# Tuning a minibinder against a Faecalibaculum protein

The target is a polyketide cyclase / dehydrase and lipid transport protein from Faecalibaculum, or possibly one domain of it.

Target sequence: MKDTIQLNVSAQALFDVMKRSLVLETGEKHPKLAPGYSWSKKTGNRRTRVKLTDWKEPSAYAAHFSTDGKGLDVRYDLEPLGPDRVQVTYTHTLEGSGFLIRRQEKAAVKKALELLRNVETVLLAQAAQQKTSGNQE

Starting minibinder: NILAELFHLSKSFEMSDKVQKVFNKKWRKLARNMSNEEREAKILRRIKRFVRRAEEAAGEGEEEAAAEEEEE

Folding the sequences together gives this model.
Amino acid sequence: MKDTIQLNVSAQALFDVMKRSLVLETGEKHPKLAPGYSWSKKTGNRRTRVKLTDWKEPSAYAAHFSTDGKGLDVRYDLEPLGPDRVQVTYTHTLEGSGFLIRRQEKAAVKKALELLRNVETVLLAQAAQQKTSGNQE
Amino acid sequence: NILAELFHLSKSFEMSDKVQKVFNKKWRKLARNMSNEEREAKILRRIKRFVRRAEEAAGEGEEEAAAEEEEE
């Protein structure tokens, strides 16, 4: 399931947040971020295998998550709408079918767009702060 | 960068709707305090503690962790 949001930040600024977050998740200093790169992470008592399936800075990030043999595909597609505006299409595809799977996908898409809106809010606040701090110095 | 850390924390586990609401509120609080490095650092530490409690308590304890953070 997928949905689209438009944010008043550049594609590169948003992609940088996701890239730096990914570096933290891998736990490596210099991960080779490219399709095929993989690592494991622990979520509670469960272990998830993560594999990058697309990586085109600053326009696309996609990964496959496998936990206990159940798959999830996540994708961010970033289209610049201007120097300080981006359209993001978030795709969340759970392995399986049926009402409960579609309900889970819908909830996940909603939460992901809320997260993207939160990132926009802080990026805009940071930009305003940098302008004010620069004037003081 | 604080944003990268917050984005990472948001993906550390599947949050319930109530936990997600508190997490979203903390993002907005952070945005209001970006001009103050000391408050920014304090808010980030509180968010990290909140997420760890919610992750450890997955299930029954999530409601208690969210309630405690709202009182702050």

Every structure and binding effect described here is a computational prediction, not a measurement.

## 1. p.Asn1Tyr + p.Ala31Leu + p.Glu55Lys

Does the binder gain or lose affinity with p.Asn1Tyr + p.Ala31Leu + p.Glu55Lys? It is predicted to lose a great deal against the baseline, the best design so far, which for now is the starting sequence.

The original residues only graze the target: Asn1 at target Arg20, Ala31 around target Val122, and Glu55 around target Lys42. The variant has no reliable bound structure. Added bulk or a positive charge near target Lys42 could be responsible.

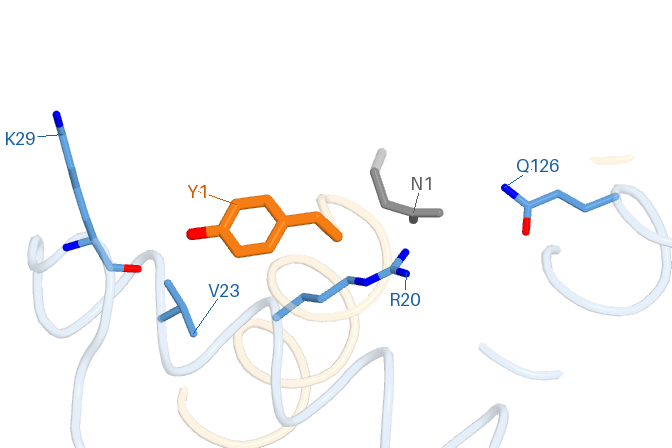
Binder p.Asn1Tyr overlaid on the earlier pose, with the old side chain gray, the new one orange, and target residues including Arg20 and Gln126 blue. Dashes in these pictures mark polar contacts in a single prediction; the text goes by what most predictions agree on, which may be fewer bonds.

## 2. p.Ile2Trp + p.Phe7Asp + p.Gln20Arg

If p.Ile2Trp + p.Phe7Asp + p.Gln20Arg were the only changes, would binding stay the same? No, predicted binding falls sharply.

In the baseline, binder Phe7 nestles among target Val17, Met18, Ser21, Leu115 and Val119. Burying a charged aspartate in this largely greasy patch is a likely reason the variant cannot be placed with confidence, though the other replacements may contribute.

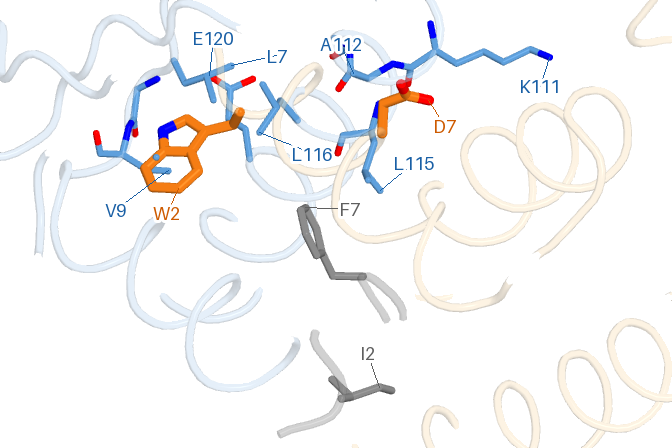
Binder p.Ile2Trp + p.Phe7Asp overlaid on the earlier pose, with target residues including Leu115, Leu116 and Glu120.

## 3. p.His8Arg

Which way does affinity move with p.His8Arg? Downward, in the prediction, so histidine stays.

Binder His8, in the first helix, lies against target Leu24 and Glu25 and makes a backbone hydrogen bond to target Ser21. Arginine keeps the packing but loses the bond in this model. That loss may outweigh a new contact between binder Ala4 and target Ser21.

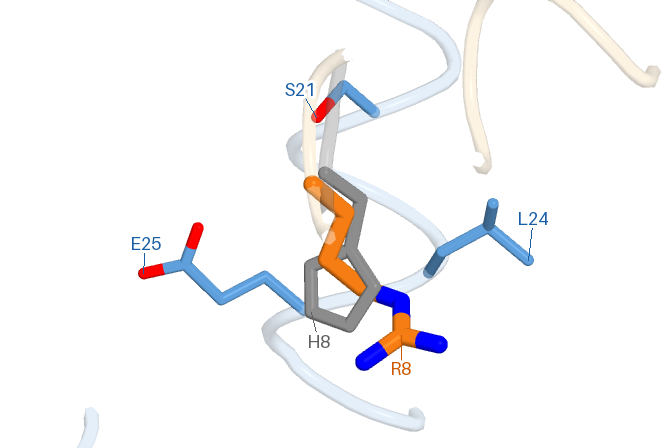
Binder p.His8Arg with target Ser21, Leu24 and Glu25.

## 4. p.Leu3Trp + p.Trp27Met + p.Met34Ser

Does p.Leu3Trp + p.Trp27Met + p.Met34Ser improve binding? No, the variant is predicted to bind far worse.

Binder Leu3, Trp27 and Met34 converge on target Val122 from the first helix, the second helix and a loop. With all of them replaced, no dependable complex emerges. Tryptophan may crowd position 3 while serine removes hydrophobic surface, but the effects cannot be separated.

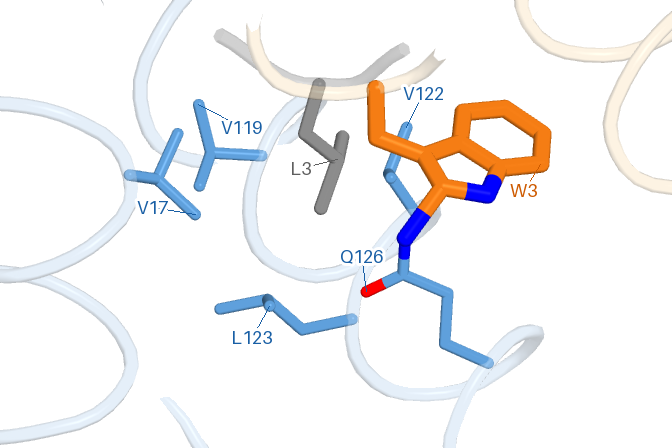
Binder p.Leu3Trp with target Val17, Val119, Val122, Leu123 and Gln126.

## 5. p.Glu5Lys + p.Leu30Tyr + p.Ala31Glu

Is affinity gained or lost with p.Glu5Lys + p.Leu30Tyr + p.Ala31Glu? The prediction is a large loss.

Binder Glu5 brushes target Leu24, while binder Leu30 and Ala31 lightly touch target Val122. The variant's placement is uncertain, and such faint contacts do not explain why. One possibility is that glutamate sits poorly beside the nonpolar valine.

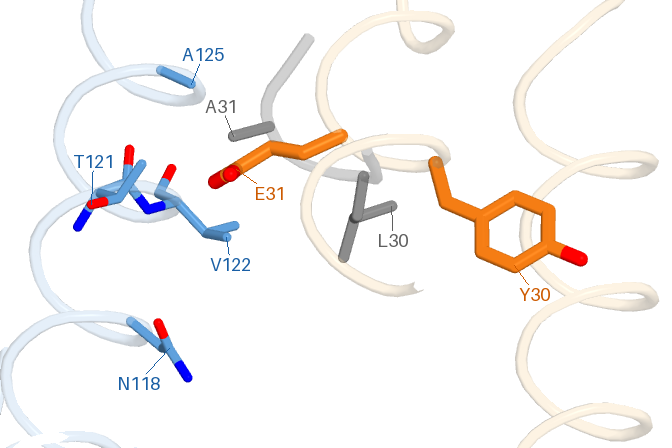
Binder p.Leu30Tyr + p.Ala31Glu overlaid on the earlier pose, with target Asn118, Thr121, Val122 and Ala125.

## 6. p.Asp17Leu

Would binding be unchanged with p.Asp17Leu alone? No, computed binding drops steeply.

Binder Asp17, in the second helix, forms a salt bridge with target Lys111. Leucine has no charge to offer, and the model no longer settles on a convincing complex. Because this is a single replacement, it suggests that the charge pair matters.

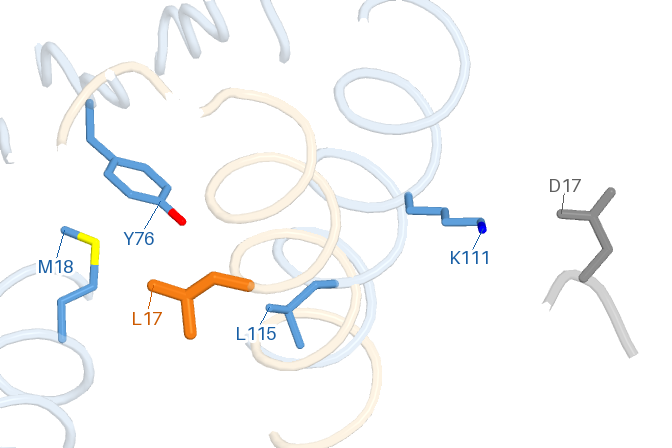
Binder p.Asp17Leu overlaid on the earlier pose, with target residues including Lys111 and Leu115.

## 7. p.His8Glu + p.Ala31Trp + p.Glu55Asp

Where does p.His8Glu + p.Ala31Trp + p.Glu55Asp take affinity? Far downward, by prediction, leaving the starting design as the baseline.

There is no trustworthy new structure to inspect. Judging from the old one, glutamate at binder position 8 could repel target Glu25, and tryptophan may not fit where binder Ala31 approaches target Val122. Aspartate also shortens the binder's reach toward target Thr43.

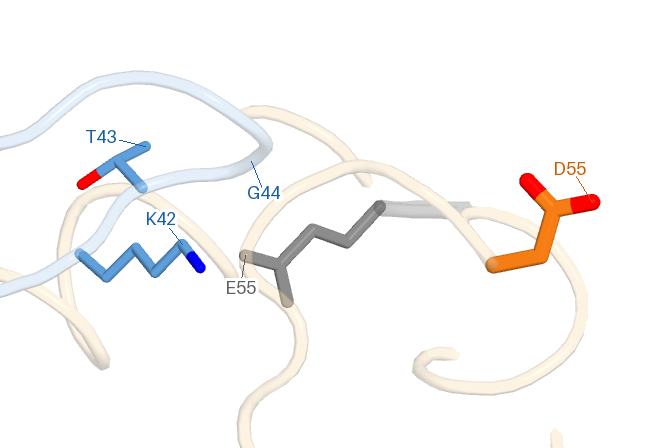
Binder p.Glu55Asp overlaid on the earlier pose, with target Lys42, Thr43 and Gly44.

## 8. p.Gln20Phe

Does p.Gln20Phe make the binder hold on better? Yes, predicted binding goes up, and this variant becomes the baseline.

Binder Gln20, in the second helix, rests against target Lys111. Phenylalanine keeps that contact and extends to target Glu114 and Leu115. Its ring plausibly suits the leucine and the hydrocarbon stems of the charged residues. The gain comes despite binder Met34 losing its packing against target Ala125.

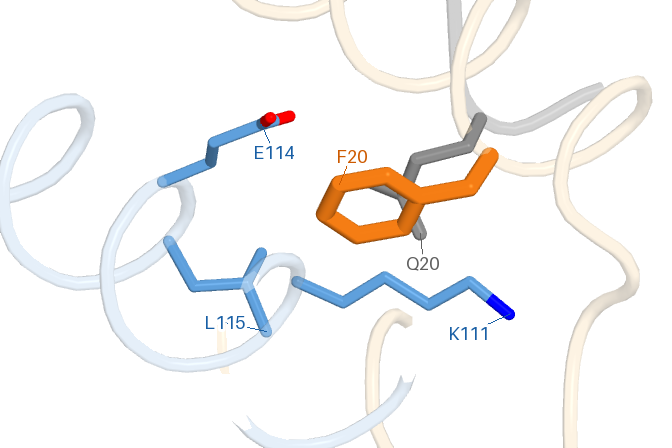
Binder p.Gln20Phe with target Lys111, Glu114 and Leu115.

## 9. p.Lys11Leu

Does p.Lys11Leu gain or lose affinity relative to the new baseline? It loses predicted affinity, so lysine stays.

In this baseline, binder Lys11 makes a hydrogen bond to target Tyr76 and a backbone hydrogen bond to target Lys41. Leucine makes neither and merely skims Lys41. A long polar side chain seems better suited to this end of the first helix.

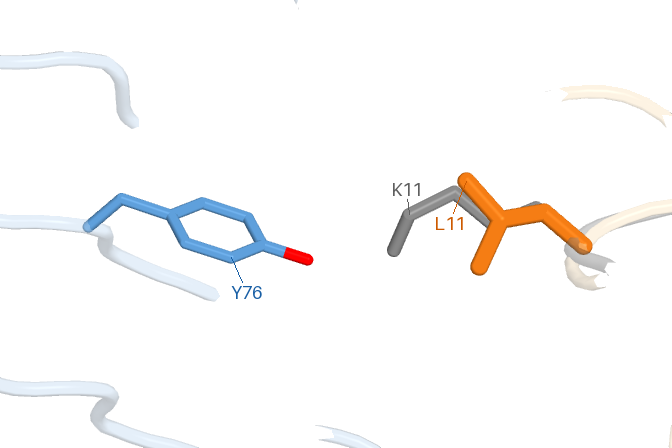
Binder p.Lys11Leu with target Tyr76.

## 10. p.Trp27Met

If p.Trp27Met were the only difference, would binding remain the same? Yes, it is predicted to be about the same, and the baseline keeps tryptophan.

Binder Trp27 covers target Leu115, Asn118, Val119 and Val122, and hydrogen-bonds to the Asn118 backbone. Methionine retains only the packing against Asn118, and hydrogen bonds from binder Asn24 to target Glu114 and binder Glu55 to target Gly44 disappear. New packing by binder Asn24 and Ala31 may compensate.

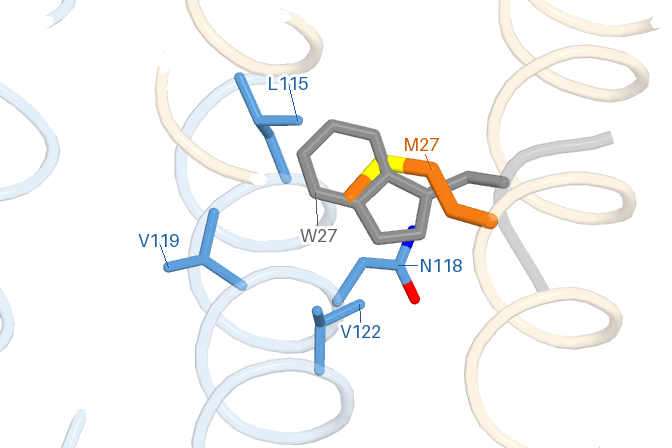
Binder p.Trp27Met with target Leu115, Asn118, Val119 and Val122.

## 11. p.Ala4Gly + p.Glu5Ala + p.Asn24Gly

In which direction does p.Ala4Gly + p.Glu5Ala + p.Asn24Gly move affinity? Steeply downward, according to the model.

Binder Ala4 sits against target Arg20 and Ser21, binder Glu5 meets target Leu24, and binder Asn24 hydrogen-bonds to target Glu114 and Asn118. Trimming them all leaves no credible binding arrangement. Besides removing contact surface, the flexible glycines may loosen both helices.

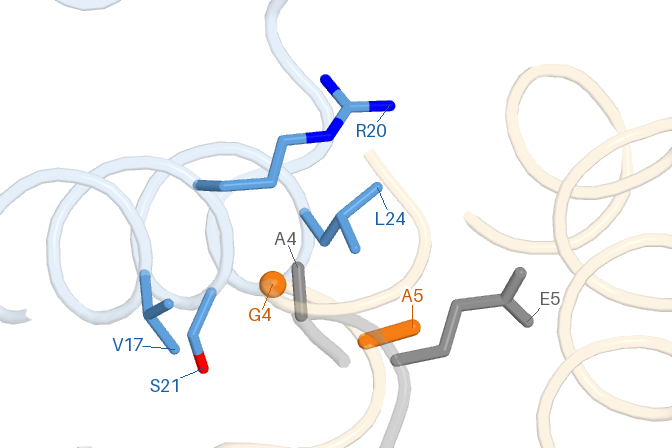
Binder p.Ala4Gly + p.Glu5Ala with target Val17, Arg20, Ser21 and Leu24.

## 12. p.Asn24Phe

Does p.Asn24Phe strengthen binding? No, predicted binding is far worse.

Phenylalanine cannot reproduce the hydrogen bonds from binder Asn24 to target Glu114 and Asn118, and the variant is not reliably positioned. The same ring helped one helical turn away, at position 20, but this site appears to prefer something small and polar.

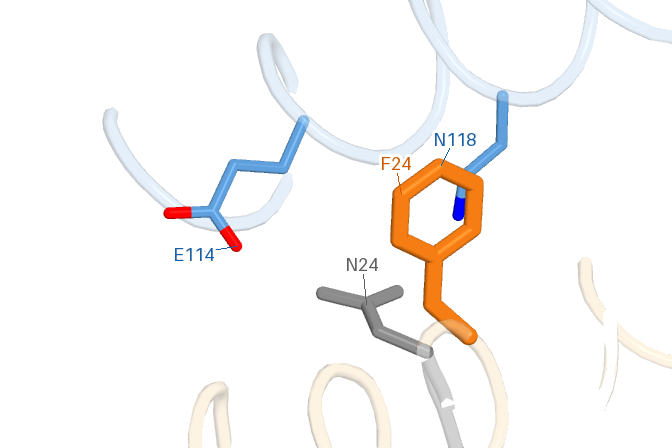
Binder p.Asn24Phe overlaid on the earlier pose, with target Glu114 and Asn118.

## 13. p.Glu5Thr + p.Phe20Ala + p.Phe23Leu

Does affinity rise or fall with p.Glu5Thr + p.Phe20Ala + p.Phe23Leu? Computed affinity falls a long way, and the baseline stands.

Alanine removes the ring covering target Lys111, Glu114 and Leu115, and the complex becomes uncertain. That is a plausible cause, but the other replacements also alter residues touching target Leu24 and Leu115, so the blame may be shared.

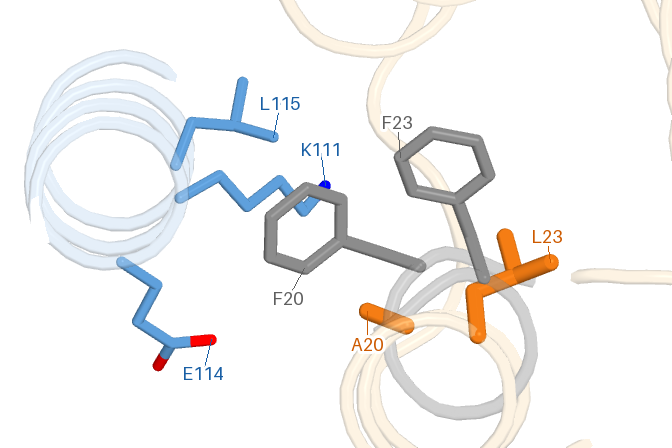
Binder p.Phe20Ala + p.Phe23Leu overlaid on the earlier pose, with target Lys111, Glu114 and Leu115.

## 14. p.Ser10Gly + p.Trp27Met + p.Met34Ile

Would binding hold steady with p.Ser10Gly + p.Trp27Met + p.Met34Ile? No, it is predicted to increase, and all three replacements enter the baseline.

Binder Gly10 has less contact with target Leu115 than serine did. Binder Met27 now reaches target Leu115, Asn118 and Val119, while position 34 trades target Val122 for Ala125 and keeps Gln126. Elsewhere, binder Phe7 exchanges target Val119 for Tyr76, and binder Ala31 gains target Thr121. Since p.Trp27Met alone was neutral, the benefit probably involves one or both of its companions.

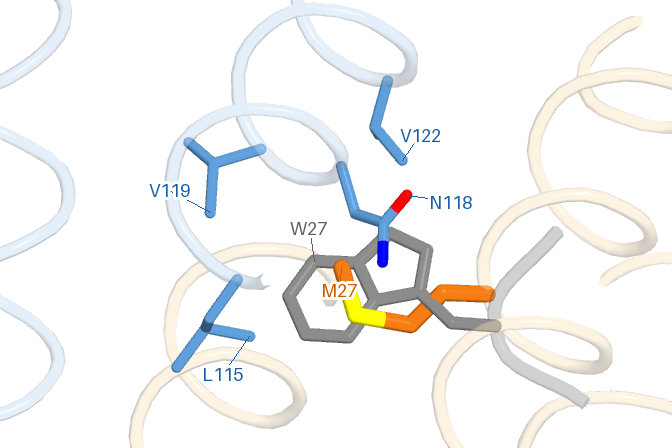
Binder p.Trp27Met with target Leu115, Asn118, Val119 and Val122.

## 15. p.His8Arg + p.Leu44Phe + p.Glu70Ala

Which way does affinity go with p.His8Arg + p.Leu44Phe + p.Glu70Ala? Upward, in the prediction, and all three are carried forward.

Binder Arg8 keeps target Glu25, adds Leu24 and, unlike in trial 3, preserves the backbone hydrogen bond to Ser21. Binder Ala4 gains its own backbone bond to that serine, and binder Phe7 regains target Val119. Binder positions 44 and 70 make no consistent target contact before or after, but they could act through the fold, so arginine cannot take sole credit.

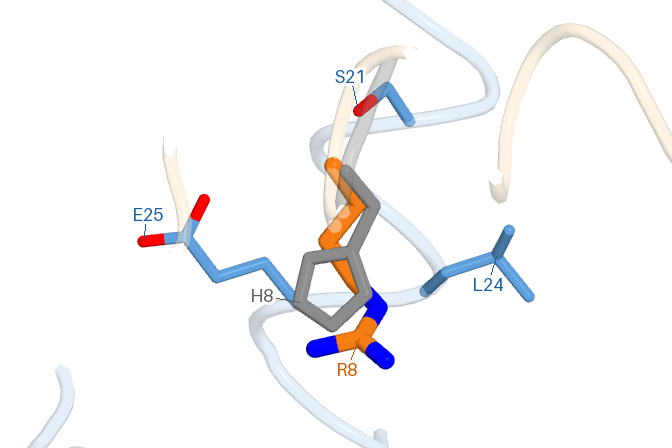
Binder p.His8Arg with target Ser21, Leu24 and Glu25.

## 16. p.Lys11Tyr + p.Ser12Glu + p.Phe13Pro

Is binding better with p.Lys11Tyr + p.Ser12Glu + p.Phe13Pro? No, it is predicted to be worse, and the replacements are dropped.

Binder Lys11 has only glancing contacts in this baseline, whereas tyrosine settles against target Phe65 and Tyr76. However, the adjoining binder loop loses Ser12's backbone hydrogen bond and Phe13's packing, both with target Thr43. Binder Glu55 also loses its bond to the target Gly44 backbone. These losses may outweigh the new aromatic contact.

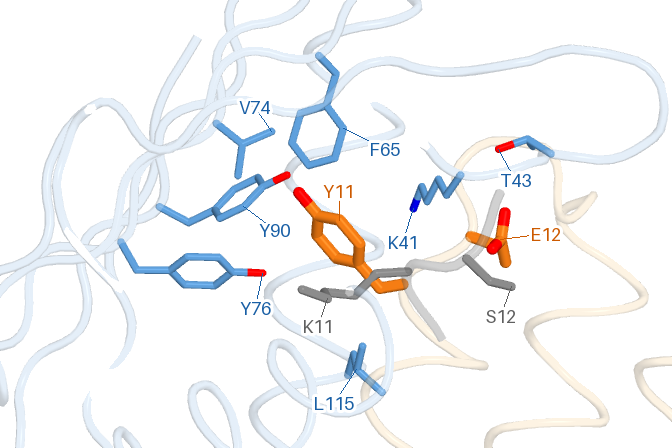
Binder p.Lys11Tyr + p.Ser12Glu with target residues including Lys41, Thr43, Phe65 and Tyr76.

## 17. p.Ile34Leu

Does p.Ile34Leu gain or lose affinity? Neither: predicted affinity is about the same, and isoleucine stays.

Binder Ile34 leans on target Ala125, Gln126 and Gln129. Leucine gives up Gln129 but keeps the others, suggesting that this loop position accepts either similarly sized hydrophobic side chain.

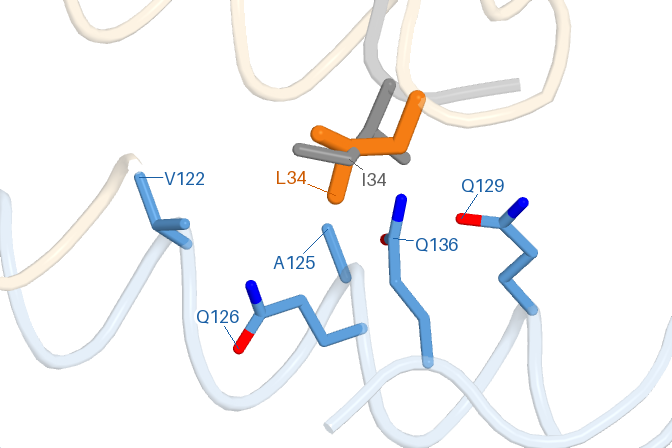
Binder p.Ile34Leu with target residues including Ala125, Gln126 and Gln129.

## What this target wants from a binder

The best design comes from trial 15 and is predicted to bind far better than the start, with a confidently modelled interface. It carries p.His8Arg + p.Ser10Gly + p.Gln20Phe + p.Trp27Met + p.Met34Ile + p.Leu44Phe + p.Glu70Ala.

Final sequence: NILAELFRLGKSFEMSDKVFKVFNKKMRKLARNISNEEREAKIFRRIKRFVRRAEEAAGEGEEEAAAEEAEE

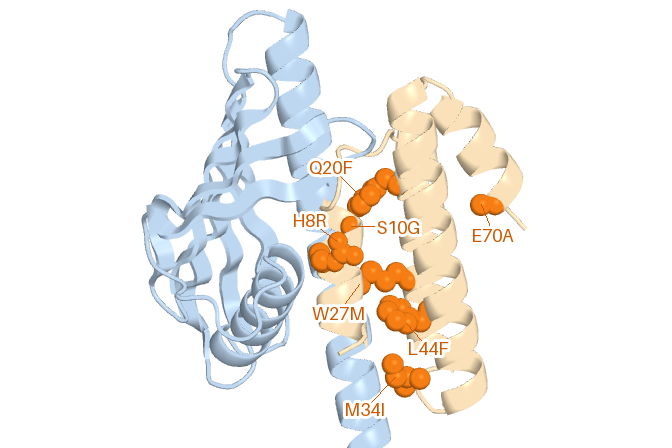
The final complex, with the target pale blue, the binder pale orange, and side chains that differ from the start as orange spheres.

The predictions favor a hydrophobic center, with binder Leu3, Phe7 and Met27 covering the target surface around Val17, Leu115, Val119 and Val122. Tryptophan also serves at position 27, and isoleucine or leucine at 34. The clearest single gain is phenylalanine at binder position 20, spanning target Lys111, Glu114 and Leu115.

Around that center, they favor matched polar partners: binder Asp17 for target Lys111, binder Asn24 for target Asn118, and a binder loop at Ser12 and Phe13 that stays against target Thr43. Lysine is preferred to leucine at binder position 11, while the result with arginine at position 8 depends on the rest of the sequence.

The predictions argue most directly against swapping binder Asp17 or Asn24 for a hydrophobic residue. Combined replacements also suggest, less certainly, avoiding a charge at binder position 7, bulk at 3, bulk or charge at 31, and glycine at 4 and 24.